# Design review of a minibinder against a Brachybacterium metal-binding protein

An arginine on a beta strand marks the binding site on this Brachybacterium metal-binding protein, a positive charge on a surface otherwise rich in acidic and hydrophobic side chains. Every structure described here is a computed model of target and binder, and every outcome is a prediction from such models rather than a measurement.

Target: MTTDTPAPTELDQALRLDVVDLVGRVGTHRHVERSVPAPGDEQIGSLAMTVPTGADITVEAELESVVEGIYVHGTVSSHLEGECSRCLDPVDQDVTARIGELFMYPEKVPAEEREDTALLEDDEAPLGPLVRDSLAMDAEERPLCRPDCPGLCSQCGFRMEEDPEHEHEVIDGRFAALQGFFANSDDSAEGTDPEPTEGTDAVDTNSTDRPGQDA

Starting design, a 70-residue helical minibinder: SRLERYRRNLRALIEAYKQPGVSLSNKYMLRKQIFDYADYFKEVGDEEGLRIAREESDKKLWIMLSFHLR

Predicted structure:
């Protein structure tokens, strides 16, 4: 029976930036551009939209040396793939996420705060968690192939795009003979059209009115 | 007014950011929203919003914000 210790992911290993040239040199900075292939040992993105194994993840950042550590800021870019949440067609999107994190020298952080503080490790800035979080945050949870996708009929899987007027008569199989007895008119019961059962969008309620969303 | 609401929202986000025990992932998410508010206040020239960002952030947050606003 093995007792497993968490192993570092390939992403965590690939995205350690060497900052030895900046350590202790307050006011200096350096530009970095790093591309790594998405590793196969984890899914990066959301449950619905993921970075395919081998796709480039590109970090473009400035590294700023300050008294407290190294401030890394810039962008993470990659490609996400998934399926439309309404019609299951393939979707893809390119994302560019803004990132920033202050990686502090460990000796400047009390031990009880270190688990909640980004730290330099052996003169390296470990960007893996920041990159993983940034791509997960920007990945769509309910992607659409297009903004107004009509989806599939929940009763038969018919593609509503092909006939938006597609409807099912409400015929309960137990009463099919009776329905045939009455059903030679376009006389649907008022307000009884079946609706496709759509999952409720899982909109998190923790949004704050963000300036610039409408800009 | 919208500016007054946005100033209150910025304060609330900064106070949430400063709470002990906030995970790195949650700090990252809060910081992105704080930066959006600061960008807005800079764009519209609202000096009170920028003062809140400067004066109510803790030291670590202000270091990152000040680079962001350059």
């Amino acid at each position: 029976m093995t007792t497993d210790t968490p192993a570092p992911t390939e992403l965590d290993q690939a995205l350690r930036l060497d900052v030895v040239d900046l350590v202790g040199r307050v006011g200096t900075h350096r530009h970095v551009e790093r591309s790594v292939p998405a590793p196969g040992d984890e899914q990066i993105g959301s449950l619905a939209m993921t970075v395919p194994t081998g796709a480039d993840i590109t970090v473009e950042a400035e590294l700023e040396s300050v008294v407290e550590g190294i401030y890394v800021h810039g962008t993470v870019s990659s490609h996400l793939e998934g399926e439309c949440s309404r019609c299951l067609d393939p979707v893809d999107q390119d994302v560019t996420a803004r990132i920033g994190e202050l990686f502090m020298y460990p000796e400047k952080v009390p031990a009880e705060e270190r688990e909640d503080t980004a730290l330099l490790e052996d003169d390296e800035a470990p960007l893996g968690p920041l990159v993983r979080d940034s791509l997960a945050m920007d990945a769509e949870e309910r992607p659409l192939c297009r903004p107004d996708c009509p989806g599939l009929c929940s009763q038969c899987g018919f593609r509503m795009e092909e006939d938006p007027e597609h409807e099912h008569e409400v015929i309960d199989g137990r009463f099919a003979a009776l329905q045939g007895f009455f059903a030679n008119s376009d006389d649907s019961a008022e307000g009884t059209d079946p609706e496709p059962t759509e999952g409720t969008d899982a909109v998190d309620t923790n949004s704050t009115d963000r300036p610039g969303q409408d800009a | 007014s919208r500016l007054e609401r946005y100033r209150r929202n910025l304060r609330a986000l900064i106070e949430a950011y400063k709470q002990p025990g906030v995970s790195l992932s949650n700090k990252y998410m809060l910081r992105k929203q704080i930066f959006d508010y600061a960008d807005y206040f800079k764009e519209v020239g609202d000096e009170e919003g920028l003062r809140i960002a400067r004066e109510e952030s803790d030291k670590k947050l202000w270091i990152m914000l000040s680079f962001h606003l350059r």

The binder starts out engaging the target through helices 2 and 4. On helix 2, Tyr28 hydrogen bonds to the backbone of that arginine, target Arg98, and rests against target Leu130, Asp133, Ser134 and Met137. Binder Arg31 and Lys32 pair with target Glu101 and Asp138, respectively. On helix 4, Ile63, Met64 and Phe67 cover a target patch that includes Val66, Tyr71 and Leu102.

1. N9H+K27Y scores far below the starting design, which is kept. On helix 2, binder Lys27 hydrogen bonds to the backbone of target Asp116, whereas the tyrosine bonds to target Glu101. The binder shifts, and its Leu24 leaves the target's Asp116 to Ala118 loop. Position 9, on helix 1, has no stable contact in either form, so the loss of the loop is the likelier cause.

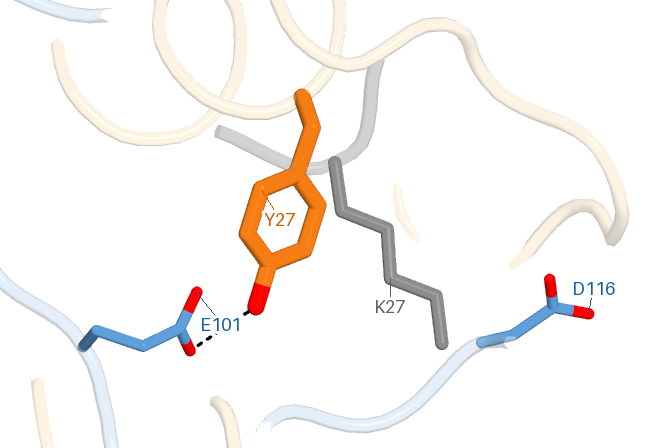
K27Y beside target Glu101 and Asp116, with the old side chain in gray, the new one in orange and target residues in blue. Each close-up shows one of several predicted models, with close polar atoms joined by dashes; the text goes by what most predictions agree on, which may be fewer bonds.

2. Y37H leaves predicted affinity about where it was. Neither tyrosine nor histidine at this helix 2 position holds a lasting contact with the target, so the exchange of rings appears to matter little at this stage. The starting design stays.

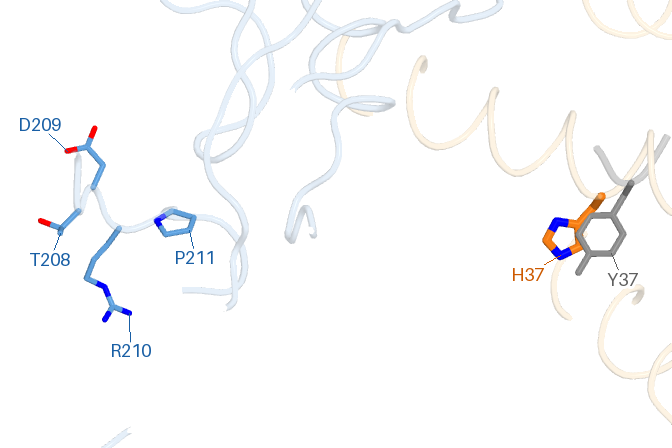
Y37H with the target segment from Thr208 to Pro211.

3. With F35W+K60H, predicted affinity rises, and both mutations are carried forward. On helix 2, Phe35 only grazes target Tyr71, but tryptophan lies against target Arg98, Ile99 and Gly100. On helix 4, His60 keeps the lysine's contact with target Met104 and gives up Leu102. Elsewhere, binder Tyr28, His68 and Arg70 gain contacts with target Ile99, Arg98 and Glu64, respectively. The broader indole plausibly covers the strand better, though the effects of the two mutations are not separated.

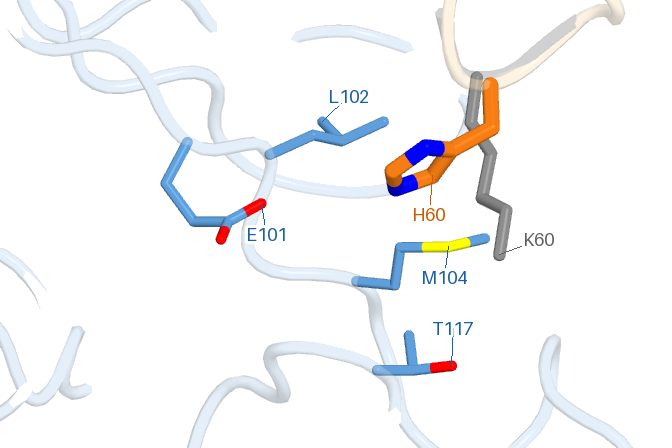
K60H near target Glu101, Leu102, Met104 and Thr117.

4. D36V is expected to hurt and is not adopted. Binder Asp36, on helix 2, forms a salt bridge with target Arg98, while valine finds no stable partner. The neighboring binder Trp35 also slips off target Ile99 and Gly100. The cost may reflect this looser packing as well as the missing charge, and valine is generally a poor fit for a helix.

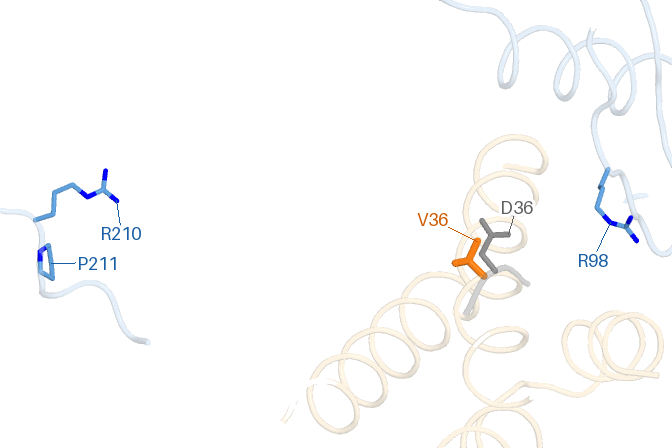
D36V with target Arg98, Arg210 and Pro211.

5. Y28M+F67Y is disfavored by the calculation and is dropped. Methionine at binder position 28 still meets the target helix, but it loses target Ile99 and lacks a hydroxyl to bond with the Arg98 backbone. Binder Tyr67 keeps target Glu64 and Tyr71 but loses Val66, and the salt bridge from binder Arg70 to target Glu64 breaks. Either mutation could account for the decline.

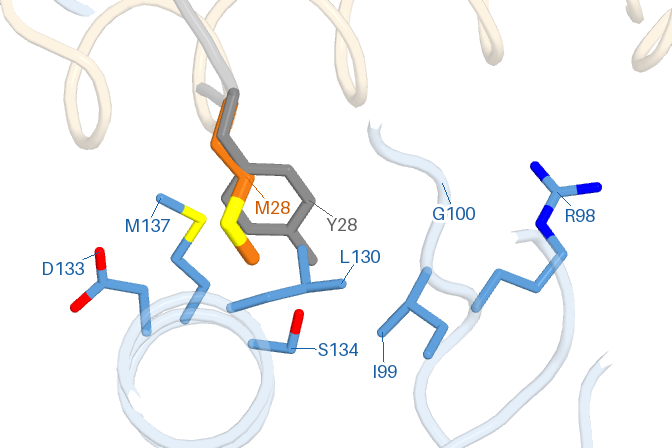
Y28M among target Arg98, Ile99, Leu130, Asp133, Ser134 and Met137.

6. K32R scores above the best design so far and is carried forward. Like the lysine, this helix 2 arginine lies against target Met137 and forms a salt bridge with target Asp138, while binder Tyr28 loses its own contact with Met137. The contacts alone do not explain the gain. The longer reach and flat guanidinium group may meet the carboxylate with better geometry.

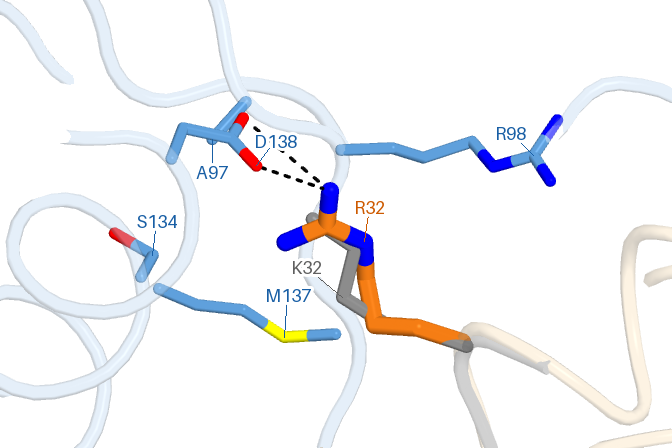
K32R beside target Arg98, Ser134, Met137 and Asp138.

7. For D39W+F67R, predicted affinity falls sharply, and the variant is rejected. The model cannot place it reliably, so only the earlier contacts can be read. Binder Asp39, on helix 2, pairs with target Arg98, and binder Phe67 covers target Glu64, Val66 and Tyr71. Removing a salt bridge while putting a charge on a partly hydrophobic patch probably disturbs both binding helices.

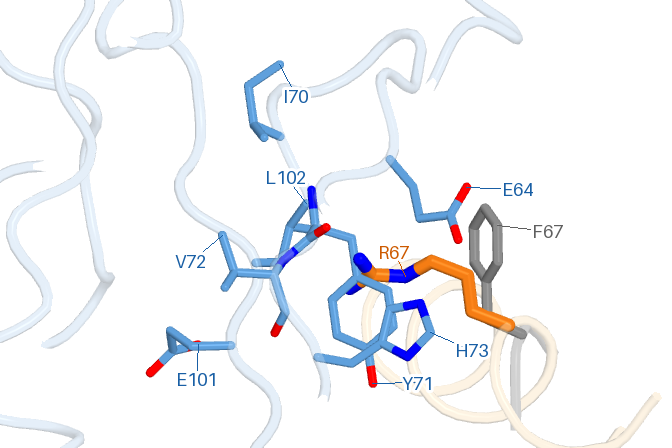
F67R, with the variant laid onto the earlier design's pose, near target Glu64, Tyr71, His73 and Leu102.

8. R31Q+F67N is strongly disfavored and is set aside. Binder Arg31 bonds to the backbone of target Gly100 and pairs with Glu101, a charge interaction that glutamine cannot supply. Asparagine at binder position 67 lacks the ring that covers target Val66 and Tyr71. The binder takes a different pose in which neither new residue holds the target, suggesting that at least one of the originals anchors it.

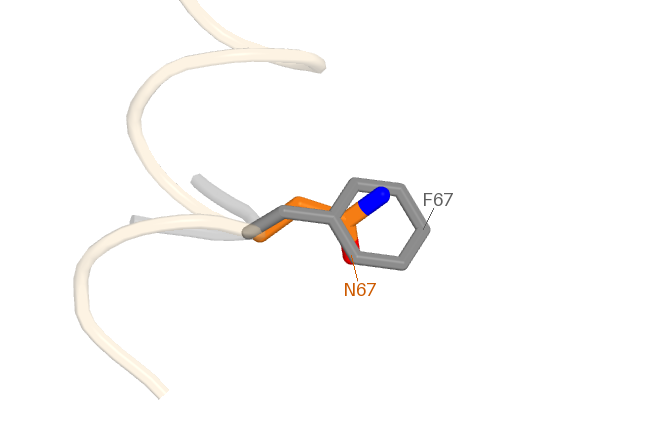
F67N, with the old binder laid onto the new pose and no target residue close enough to draw.

9. H60I+M64F scores far below the best design so far, which stands. Binder His60 is only at the fringe of the interface, but binder Met64 fits against target Tyr71, Glu101 and Leu102. In the variant the pose shifts, neither new side chain keeps a contact, and binder Arg5 parts from target Asp209. A rigid ring may not fit where flexible methionine does, although the isoleucine could contribute.

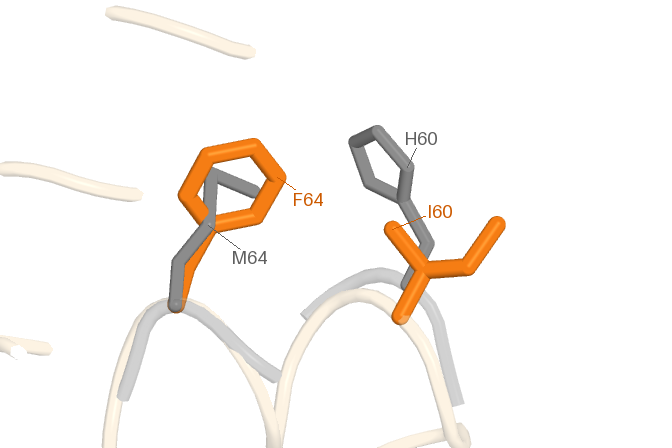
M64F and H60I, with the old binder laid onto the new pose and no target residue within drawing distance.

10. D39N+R70L lowers predicted affinity and is not kept. Both mutations remove salt bridges: binder Asn39 only brushes target Arg98, and leucine at the binder's C terminus no longer engages target Glu64. The pose also shifts. Since asparagine is nearly the size of aspartate, charge may be what matters at position 39, but its share of the loss is unknown.

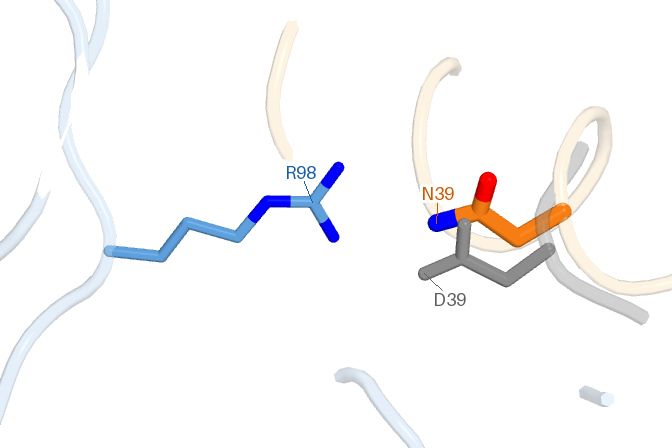
D39N beside target Arg98.

11. A53L+H60P is favored by the calculation, and both mutations are carried forward. Binder position 53, on helix 3, has no lasting target contact before or after. Binder Pro60, much like the histidine, only skims target Leu102 and Met104. Binder Leu24 gains contact with target Asp116, but the interface offers little explanation. Leucine might improve the binder's own packing, or proline might stiffen the start of helix 4.

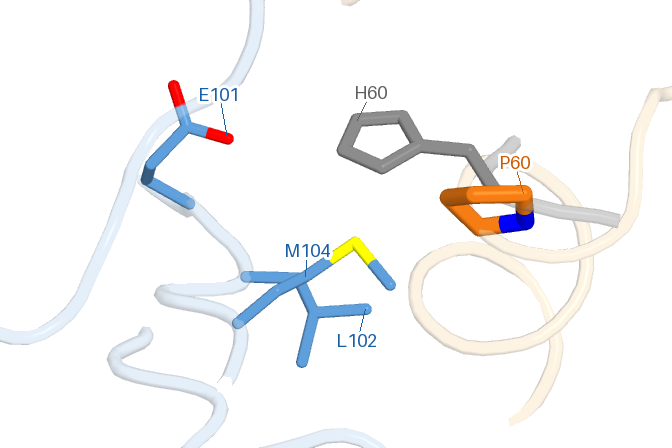
H60P with target Glu101, Leu102 and Met104.

12. R32I+Y40N is expected to hurt, so the best design so far is unchanged. Binder Ile32 touches target Arg98 and Met137 but cannot pair with Asp138. Farther along helix 2, Asn40 loses the tyrosine's contact with target Pro211. The binder shifts, and its Trp35 comes away from target Arg98. The new nonpolar contact apparently fails to offset these combined losses.

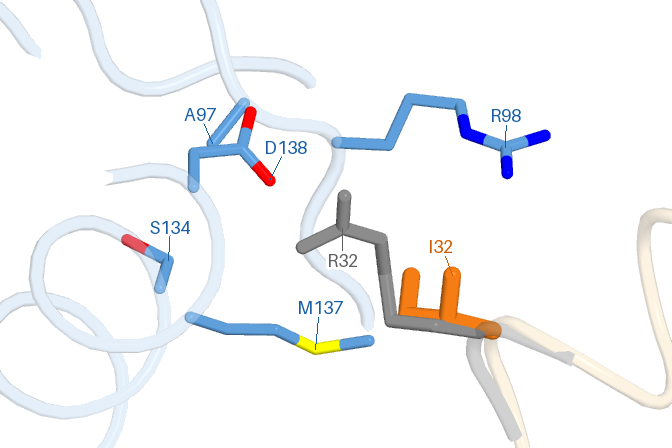
R32I near target Arg98, Ser134, Met137 and Asp138.

13. M29W+W35K brings a large fall in predicted affinity and is discarded. On helix 2, Trp29 rests on target Met137 as the methionine does. Binder Lys35, however, gives up the indole's coverage of target Arg98 to Gly100, and binder Asp36 and Asp39 both lose their salt bridges to that arginine. A positive charge in place of a ring probably suits this spot poorly, though the added bulk at position 29 may also count.

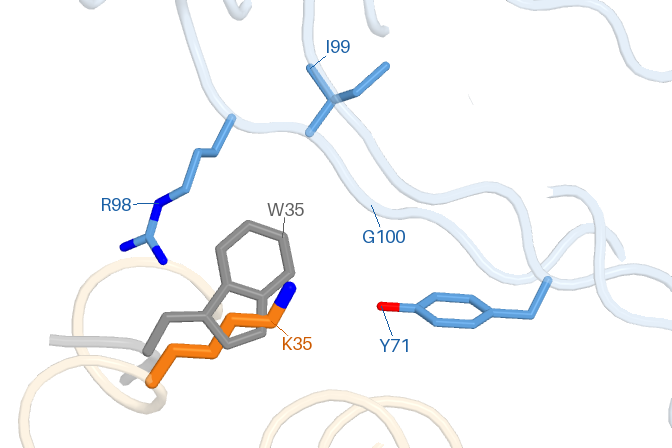
W35K with target Tyr71, Arg98, Ile99 and Gly100.

14. N9M+H68N scores level with the best design so far and is not adopted. Binder Met9 loses the asparagine's hydrogen bond to the backbone of target Asp209, while position 68, on helix 4, stays marginal to target Arg98. The salt bridge from binder Asp36 also disappears without evident cost, which suggests that the D36V penalty involves more than that bridge.

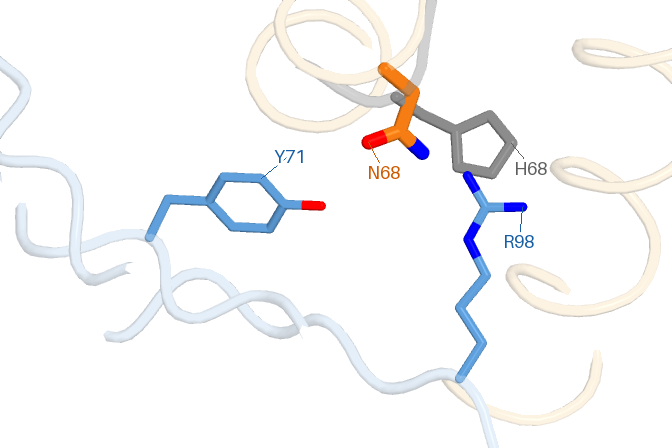
H68N near target Tyr71 and Arg98.

15. Q33N+D58N is heavily disfavored and is left behind. On helix 2, Gln33 lightly touches target Arg210, whereas Asn33 ends up near target Tyr71, His73, Arg98 and Ile99 because the binder sits in a different pose. Binder position 58, in a loop, has no stable target contact either way. The contacts do not explain why such conservative mutations move the binder.

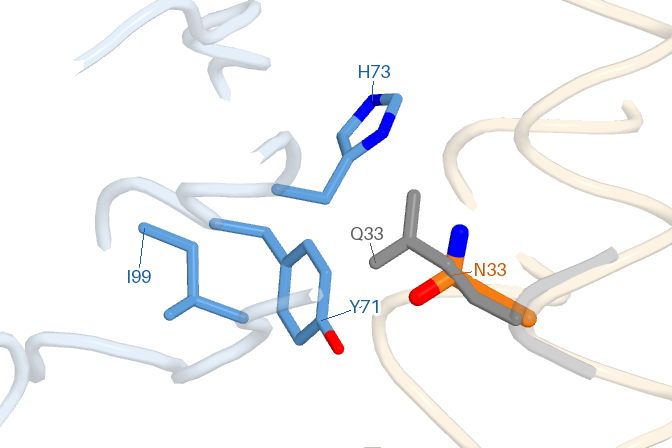
Q33N, with the old binder laid onto the new pose, near target Tyr71, His73 and Ile99.

16. With R5E+P60S, predicted affinity is essentially unchanged, and neither mutation is kept. Reversing the charge at position 5, on helix 1, removes a salt bridge to target Asp209, and binder Tyr6 and Tyr37 leave target Pro211. Binder Asp36 again loses target Arg98, and binder Ser60 remains peripheral. Contacts with the target's C-terminal tail seem to add little, and proline does not appear essential.

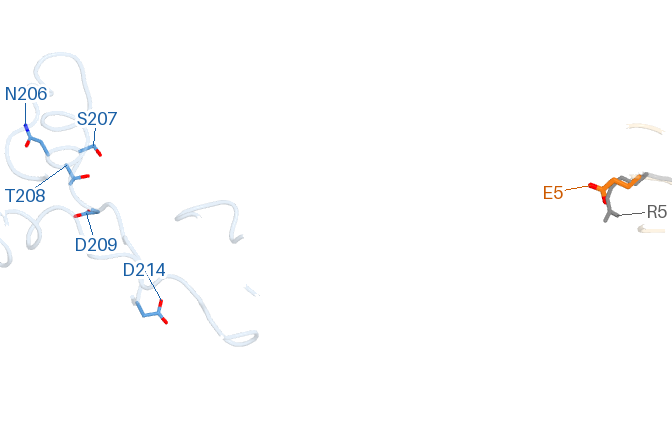
R5E with target Asn206 to Asp209 and Asp214.

17. G21N+K27H is neutral in the calculation, so the best design so far stays. Binder position 21, in a loop, grazes target Asp116 in both forms. Binder His27 loses the lysine's hydrogen bond to that residue's backbone but remains close to it. The bond therefore looks dispensable, and the penalty for N9H+K27Y more plausibly comes from displacing the binder.

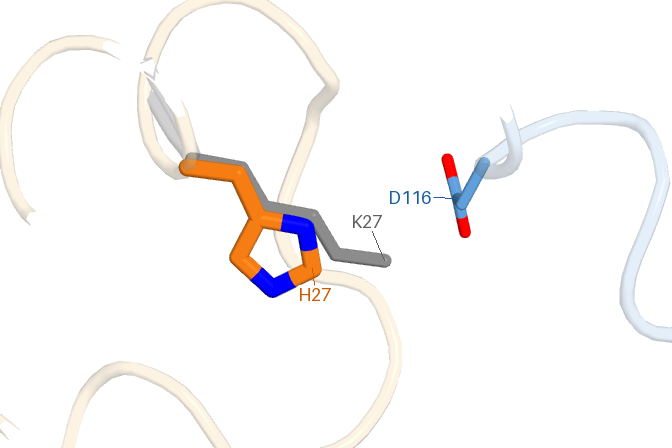
K27H beside target Asp116.

The best design overall is variant 11, which carries K32R+F35W+A53L+K60P relative to the start. It scores far above the starting design, and its interface is modeled with confidence.

Final design: SRLERYRRNLRALIEAYKQPGVSLSNKYMLRRQIWDYADYFKEVGDEEGLRILREESDKPLWIMLSFHLR

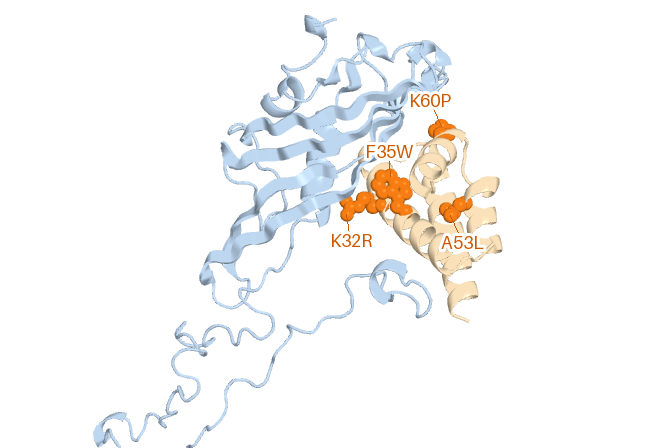
The whole final complex, with the target in pale blue, the binder in pale orange and side chains that differ from the start as orange spheres.

The predictions favor a binder whose helix 2 covers the target strand from Arg98 to Glu101 and the adjacent target helix. They prefer tyrosine at binder position 28, for packing and a backbone hydrogen bond, and a broad aromatic such as tryptophan at 35. Around these they favor complementary charges: arginines at binder positions 31 and 32 facing target Glu101 and Asp138, and aspartates at 36 and 39 facing target Arg98. On helix 4, they favor keeping flexible Met64 and aromatic Phe67, beside the untested Ile63, over target Val66, Tyr71 and Leu102. Of these preferences, only those at 32 and 36 rest on single mutations.

Binder positions 5, 21, 37 and 68 appear tolerant of the substitutions tried, and 60 accepts serine as well as proline. The calculation disfavors variants that neutralize the charged residues at 31, 32, 36 or 39, replace the rings at 35 or 67 with charged or small polar side chains, or place a large ring at 27 or 64. Even conservative mutations outside the core can change the modeled pose, and every variant that moves the binder is predicted to bind more weakly.